Q: The target is a YicS family protein from Pantoea, possibly a single domain of it.

Target sequence: MPAHRKFSMANSAYENLAFALRQQTITDDLRQKCQIPATVTDEQLRTRFLNSTHDNSAVLSAVKALTENNQQRYQTSLHQVNCPE

Starting nanobody: EVQLVESGGGLVQAGGFLRLSCELRGSTFSTAVMAWFRQAPGKEREFVAGMNGDIYLGEFVKGRFTISRDNAKSTVYLQMSSLKPEDTAIYFCARLEYPRRGGTVRLRIYWGRGTQVTVSS

Structure prediction before any mutation:
């Protein structure tokens, strides 16, 4: 883990900000993957995925991959997401 | 090409106030996640405050510091009040993002050069 020891990250406010950034990142990537226009708000987008009849496990896997900085698993998980319609 | 330009540091007496500024150049500001960190001599760099629509304040600075932004100026501010000698540090502006260009999705932190804040007793 030597490349990631540049400063203290043990701070609940930083962790909350990092979490919010990860959520925004995934929302943006889902918007692009599923061609959801900018007129749909982030809240409406999240509601569409919650109301989908498809399993959301790929989305949860993507969230976990971002938390772990696992680029390959993130791309794989994102590819597996089913777009709601 | 992403540039962060801090200003507003200096010497101030304990109990005083100071406003730091950081202009973001070379990237879209209105949706940027901006933060301030600080590093005292011999210590690790620590989170001070951040902003992503909502405001995130470190425990040590709650009630004394606040963060704000002016999208027209592409600038984030750190308003510091009730300053103490232990606030003496180099303050770094930062932008946090997951860049998409180059096929990489990894948290990136872009750092400014820092601005010195010295609080005398």
């Amino acid at each position: 883990m030597p490349a990631h020891r540049k400063f203290s990250m043990a701070n609940s406010a930083y962790e909350n900000l990092a979490f919010a950034l990860r959520q925004q990142t995934i929302t943006d990537d889902l918007r692009q993957k599923c061609q959801i226009p900018a007129t749909v708000t982030d809240e409406q987008l999240r509601t569409r995925f919650l109301n989908s009849t498809h399993d959301n496990s790929a989305v949860l896997s993507a969230v976990k991959a971002l938390t772990e900085n696992n680029q390959q698993r993130y791309q794989t998980s994102l590819h597996q997401v089913n777009c709601p319609e | 090409e992403v540039q962060l330009v801090e200003s507003g540091g200096g010497l101030v007496q304990a109990g005083g106030f100071l406003r730091l500024s950081c202009e973001l150049r070379g990237s879209t500001f209105s949706t940027a996640v901006m933060a301030w960190f600080r590093q005292a001599p011999g210590k690790e760099r620590e989170f001070v405050a951040g902003m992503n629509g909502d405001i995130y304040l470190g425990e040590f600075v709650k009630g004394r510091f606040t963060i704000s932004r002016d999208n027209a100026k592409s600038t984030v501010y750190l308003q510091m009040s009730s300053l103490k000698p232990e606030d003496t540090a180099i303050y770094f502006c930062a932008r946090l993002e997951y860049p998409r260009r180059g096929g990489t999705v990894r948290l990136r932190i872009y750092w400014g050069r820092g601005t010195q804040v010295t609080v005398s007793s």

A: All structures and changes in binding here are predictions, not measurements.

Q: Numbering each chain sequentially, what do the nanobody replacements p.Tyr98Trp and p.Val105Ile do in CDR3?

A: The variant is predicted to bind worse than its parent, the starting design. Tyr98 lies against target Leu21, Arg22, Thr25 and Leu66, while the bulkier tryptophan keeps only Arg22 and Leu66. Ile105 trades valine's packing on target Leu66 and Tyr74 for a backbone hydrogen bond to Asn69. Binder Leu107 picks up target Leu21, apparently too little compensation.

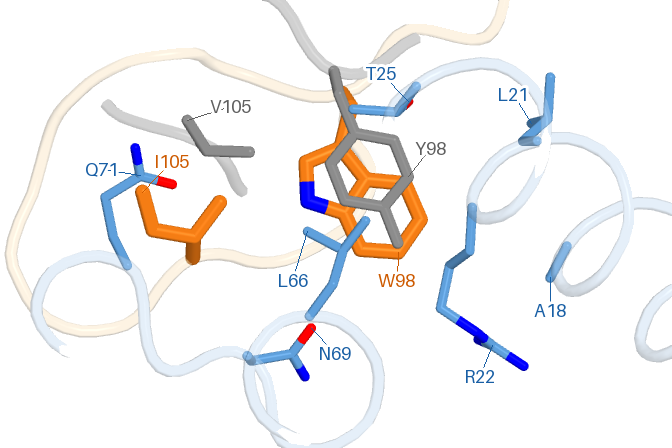
Replacements p.Tyr98Trp and p.Val105Ile near target Leu21, Arg22, Thr25, Leu66 and Asn69, with old side chains gray, new ones orange and target residues blue. In every panel, a dashed line is a polar contact in that particular model; the text counts only contacts that most of the models share.

Q: What about p.Asn52Leu and p.Gly58Ala in CDR2?

A: Predicted binding is stronger, and this becomes the parent. Polar Asn52 only grazes target Leu17, Ala20 and Leu21, whereas leucine settles against this hydrophobic helix face. Position 58 stays marginal, near target Ala13, and binder Arg106 gains contact with target Asn69. Leucine is the likelier cause, though neither replacement is tried alone.

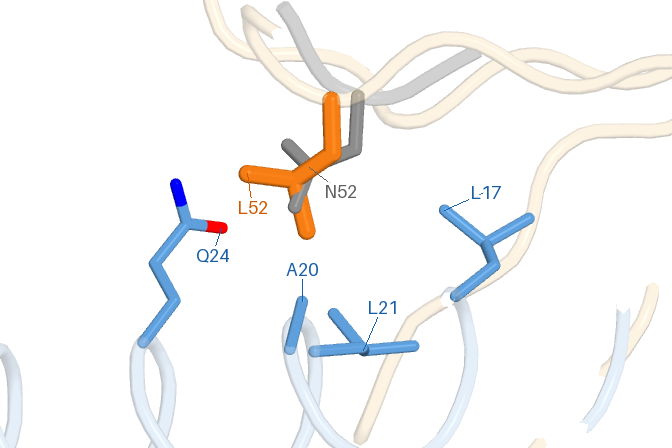
Replacement p.Asn52Leu beside target Leu17, Ala20 and Leu21.

Q: How do p.Leu52Trp, p.Tyr98Phe and p.Arg100Ser fare?

A: Predicted affinity falls sharply, and the variant cannot be placed reliably on the target. Tryptophan may be too large for leucine's spot, phenylalanine lacks the hydroxyl of Tyr98, and serine cannot reproduce the salt bridge from Arg100 to target Asp29. Any of these could contribute.

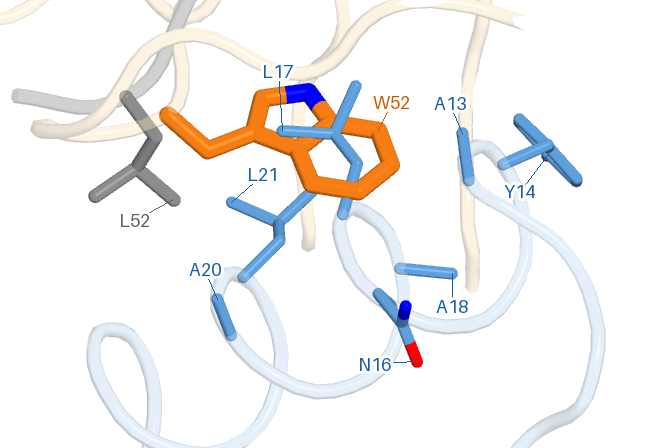
Replacement p.Leu52Trp, overlaid on the parent's pose, near target Leu17, Ala20 and Leu21.

Q: And p.Leu52Trp with p.Ala35Asp in CDR1 and p.Gly50Ile in CDR2?

A: This combination is predicted to be severely damaging, with no dependable binding arrangement. In the parent, tiny Ala35 and Gly50 just brush target Leu17. A charge and a branched side chain beside that leucine could be hard to accommodate. Trp52 is common to this trial and the previous one, making it suspect without proving it responsible.

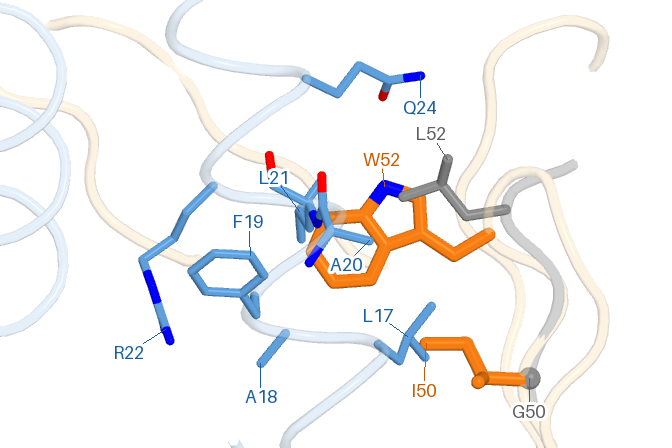
Replacements p.Leu52Trp and p.Gly50Ile, superimposed on the parent's pose, near target Leu17, Ala20 and Leu21.

Q: What comes of p.Tyr56Leu, p.Tyr98Arg, p.Arg100Lys and p.Arg106Asn?

A: The variant is predicted to bind far worse, and its position on the target is uncertain. It gives up the CDR2 ring resting on target Asn16 and Leu17, and swaps the ring at 98 for a positive charge, potentially beside target Arg22. The residues contacting target Asp29 and Asn69 change too, so the cause cannot be narrowed down.

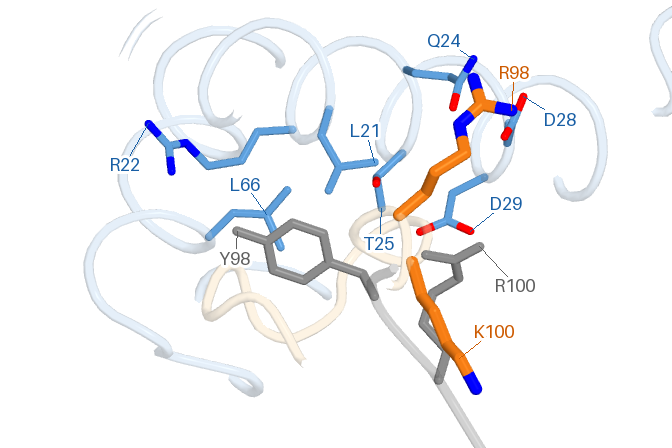
Replacements p.Tyr98Arg and p.Arg100Lys, laid onto the parent's pose, near target Leu21, Arg22, Thr25 and Asp29.

Q: What is the effect of p.Gly53Arg and p.Leu57Tyr in CDR2?

A: They are predicted to be tolerated, with binding about unchanged, so the parent stays. Gly53 has no stable partner, and arginine lands near target Arg46, a like charge. Tyr57 skims target Ala13 as leucine does, while binder Leu52 loses its packing on target Leu17.

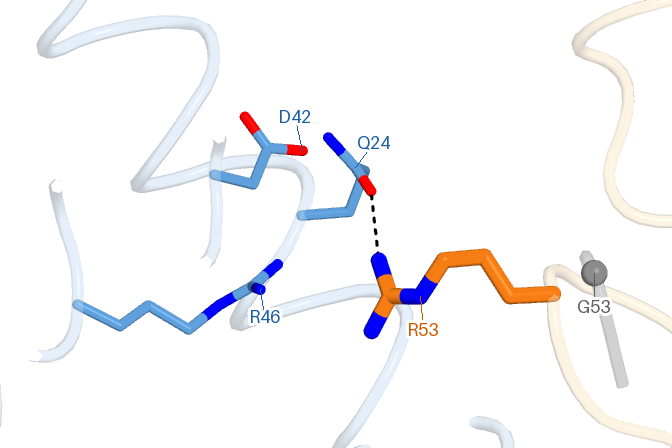
Replacement p.Gly53Arg near target Gln24, Asp42 and Arg46.

Q: Suppose p.Leu57Tyr comes with p.Ala58Gly and p.Val105Ile?

A: Predicted binding is weaker. Positions 57 and 58 remain at the fringe, near target Ala13, and Ile105 meets target Leu66, Gln71 and Tyr74 just as valine does. The contacts do not explain the decline.

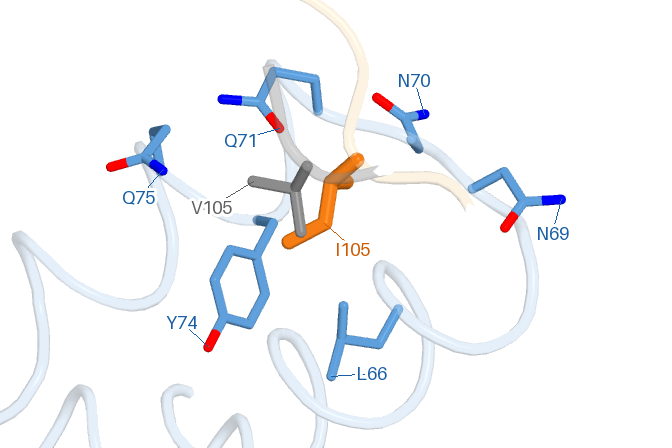
Replacement p.Val105Ile beside target Leu66, Gln71 and Tyr74.

Q: How about p.Tyr56Phe, p.Val105Leu, p.Arg106Lys and p.Leu107Arg?

A: Predicted affinity falls. Phe56, Leu105 and Lys106 keep their predecessors' partners. Unlike the loosely engaged leucine, Arg107 hydrogen-bonds to target Tyr14 and packs against Leu21, but it also approaches Arg22. That repulsion may outweigh the gains, which include a salt bridge from binder Arg100 to target Asp28.

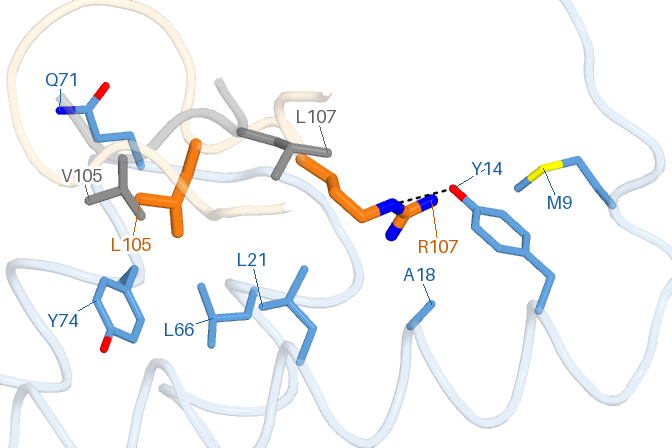
Replacements p.Val105Leu and p.Leu107Arg among target Tyr14, Leu21, Leu66, Gln71 and Tyr74.

Q: What happens with p.Val33Ile in CDR1, plus p.Thr104Leu and p.Val105Pro in CDR3?

A: The set is predicted to be damaging. Position 33 shifts from target Leu17 to Leu21, and Leu104 leans on target Gln71, which threonine hardly reaches. Pro105 keeps target Leu66 but loses Gln71 and Tyr74, plausibly because its short, rigid ring cannot cover the same patch.

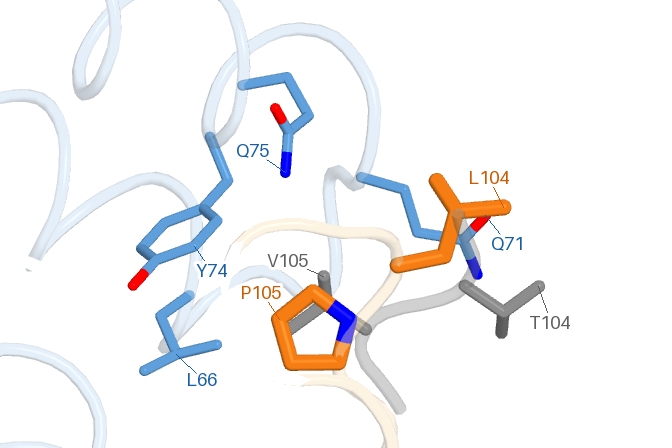
Replacements p.Val105Pro and p.Thr104Leu near target Leu66, Gln71 and Tyr74.

Q: And p.Val33Thr, p.Gly53Lys and p.Leu57Tyr together?

A: This variant is predicted to bind better and takes over as the parent. Where glycine offers no side chain, Lys53 hydrogen-bonds to target Gln24 and forms a salt bridge with Asp42. Thr33 preserves valine's contact with target Leu17, although binder Leu52 loses its own, and Tyr57 remains peripheral. Arginine at 53 sits near a like charge instead, so reaching the acidic partner may be what matters, but Thr33 could also contribute.

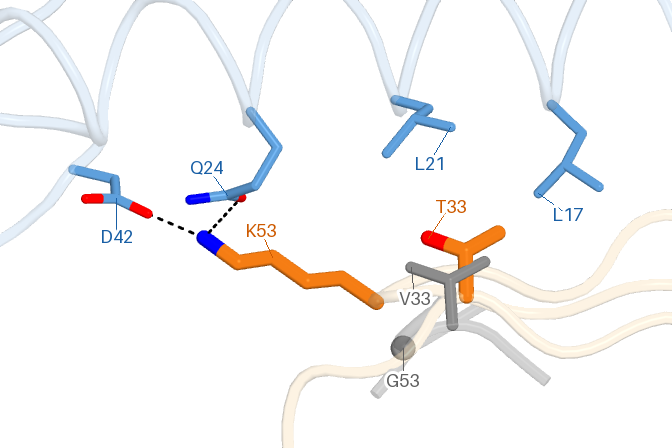
Replacements p.Val33Thr and p.Gly53Lys near target Leu17, Gln24 and Asp42.

Q: What do p.Pro99Val and p.Val105Ile do in CDR3?

A: Predicted binding is essentially unchanged, and the parent is kept. Neither residue at 99 engages the target consistently. Ile105 retains target Leu66, Asn69, Gln71 and Tyr74, dropping Asn70. Hydrogen bonds from binder Lys53 to target Gln24 and from the Gly103 backbone to target Gln71 disappear without an evident net cost.

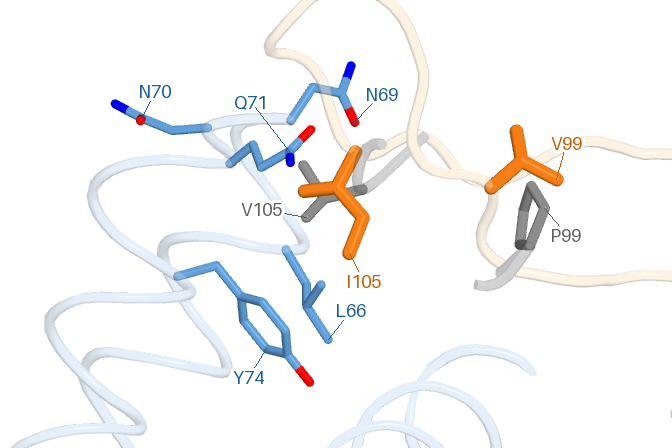
Replacements p.Val105Ile and p.Pro99Val, with target Leu66, Asn69, Gln71 and Tyr74.

Q: How does the nanobody respond to p.Thr33Ile, p.Lys53Gly, p.Tyr56Leu and p.Thr104Leu?

A: Predicted affinity drops steeply, and no convincing complex emerges. Glycine removes the side chain that reaches target Gln24 and Asp42, while leucine replaces the ring covering target Ala13, Asn16 and Leu17. Earlier parents manage with Gly53, so its return is probably not the whole explanation. Both Leu56 variants fare very poorly, though each carries other replacements.

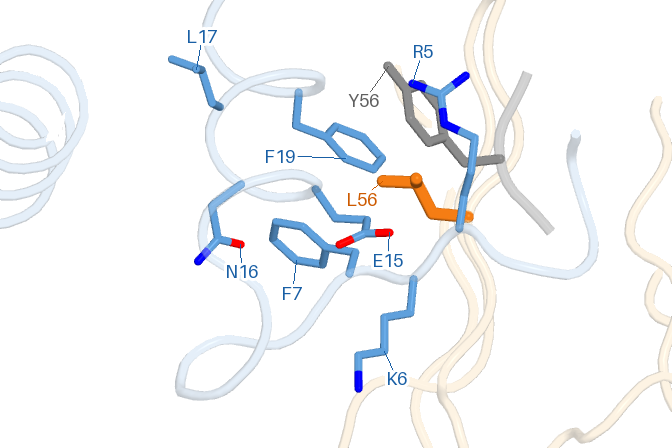
Replacement p.Tyr56Leu, overlaid on the parent's pose, near target Asn16 and Leu17.

Q: What about p.Leu96Phe, p.Glu97Tyr, p.Tyr98Leu and p.Leu107Phe, all in CDR3?

A: Predicted binding is much weaker. Leu98 holds target Thr25 and Leu66 but releases Leu21 and Arg22, which Phe107 now contacts along with Ala18. Phe96 stays on target Tyr14, and Tyr97 finds no lasting partner. Binder Arg100 gains a backbone hydrogen bond to target Gln71, but Val105 loses target Tyr74. A ring at 107 seemingly cannot stand in for Tyr98.

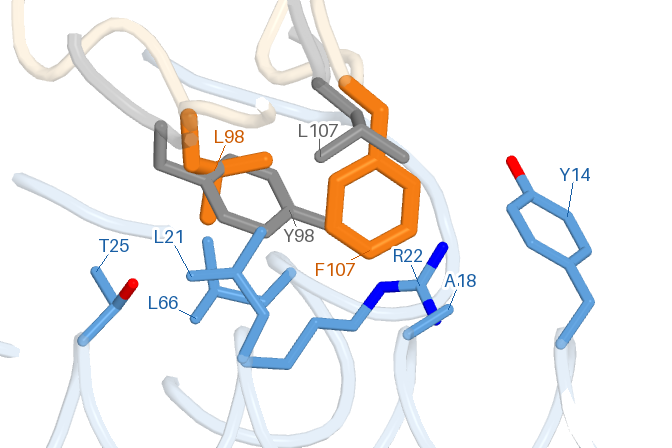
Replacements p.Tyr98Leu and p.Leu107Phe near target Ala18, Leu21, Arg22, Thr25 and Leu66.

Q: And p.Pro99Val and p.Val105Ile with p.Gly102Ser and p.Ile109His?

A: The combination is predicted to be advantageous and becomes the parent. Ile109 scarcely reaches target Tyr14, whereas histidine's polar ring hydrogen-bonds to it and packs against Phe7. Val99 and Ser102 make no regular contact, and Ile105 keeps most of valine's partners. Backbone hydrogen bonds appear from binder Phe47 to target Asn11 and from Thr104 to target Gln71, though binder Leu96 leaves target Tyr14. Since Val99 and Ile105 together were neutral, the gain points to His109, Ser102 or both, with the contacts favoring histidine.

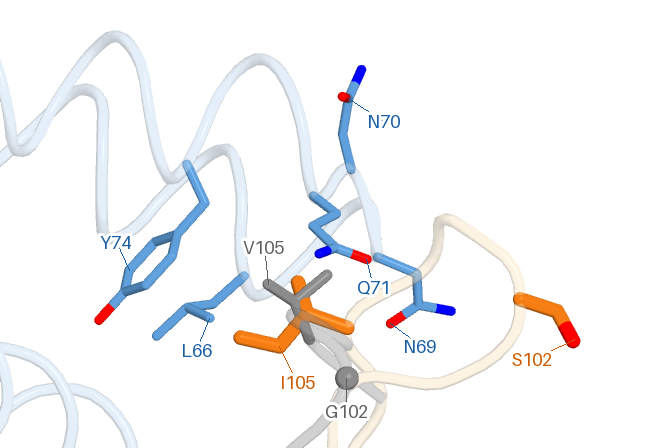
Replacements p.Val105Ile and p.Gly102Ser, with target Leu66, Asn69, Gln71 and Tyr74.

Q: What follows from p.Ala35Ile, p.Tyr57Phe, p.Thr104Ile and p.Arg106His?

A: The variant is predicted to bind worse. Ile35 adds packing on target Tyr14 and Leu17, and Phe57 stays marginal. However, position 104 exchanges its backbone hydrogen bond to target Gln71 for packing, His106 largely withdraws from target Asn69, and binder Phe47 loses its hydrogen bond to target Asn11. The added hydrophobic contact apparently fails to repay these polar losses.

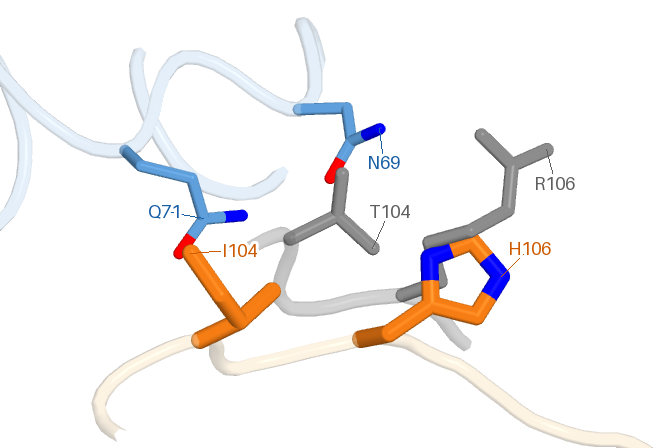
Replacements p.Thr104Ile and p.Arg106His beside target Gln71 and Asn69, with the parent laid onto the variant's pose.

Q: How do p.Leu52Met, p.Tyr56Trp, p.Thr104Ser and p.Leu107Ile compare?

A: Predicted affinity falls. Met52 adds target Leu17 and Leu21 to leucine's Ala20 and Gln24, Trp56 extends to target Ala20, and Ile107 sits more firmly on target Ala18 and Leu21. Ser104 loses the backbone hydrogen bond to target Gln71, although binder Arg100 gains one. With mostly added contacts, the decline has no clear explanation.

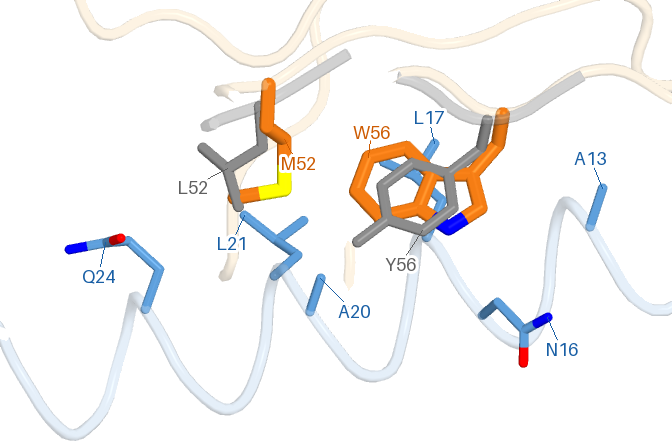
Replacements p.Leu52Met and p.Tyr56Trp beside target Asn16, Leu17, Ala20, Leu21 and Gln24.

Q: Which design is best overall?

A: The one carrying p.Val33Thr, p.Asn52Leu, p.Gly53Lys, p.Leu57Tyr, p.Gly58Ala, p.Pro99Val, p.Gly102Ser, p.Val105Ile and p.Ile109His. It is predicted to bind far better than the start, with a confidently modelled interface.

Final sequence: EVQLVESGGGLVQAGGFLRLSCELRGSTFSTATMAWFRQAPGKEREFVAGMLKDIYYAEFVKGRFTISRDNAKSTVYLQMSSLKPEDTAIYFCARLEYVRRSGTIRLRHYWGRGTQVTVSS

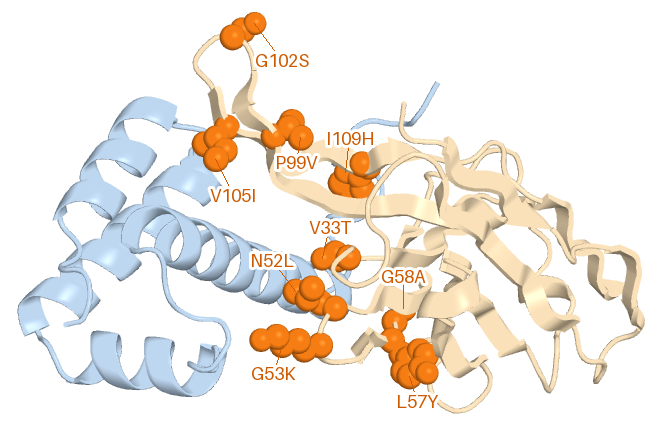
The whole final complex, with the target pale blue, the binder pale orange and side chains that differ from the start as orange spheres.

Q: What does this target want from a binder?

A: The predictions favor well-fitted coverage of the target helix bearing Tyr14, Leu17 and Leu21, supplied by binder Thr33, Leu52, Tyr56 and Tyr98. Framework Phe37, Arg45, Phe47 and Trp111, never varied here, cover the region around target Phe7, Asn11 and Tyr14. Valine or isoleucine at 105 suits target Leu66 and Tyr74.

Around that core, they favor polar residues with matching partners: Lys53 for target Gln24 and Asp42, Arg100 for Asp29, Thr104 for Gln71, Arg106 for Asn69 and His109 for Tyr14.

They disfavor variants that replace Tyr56 or Tyr98, put tryptophan at 52 or proline at 105, enlarge Ala35, or bring positive charge near target Arg22. Because replacements always come in groups, these preferences are inferences, and extra packing alone does not ensure stronger predicted binding.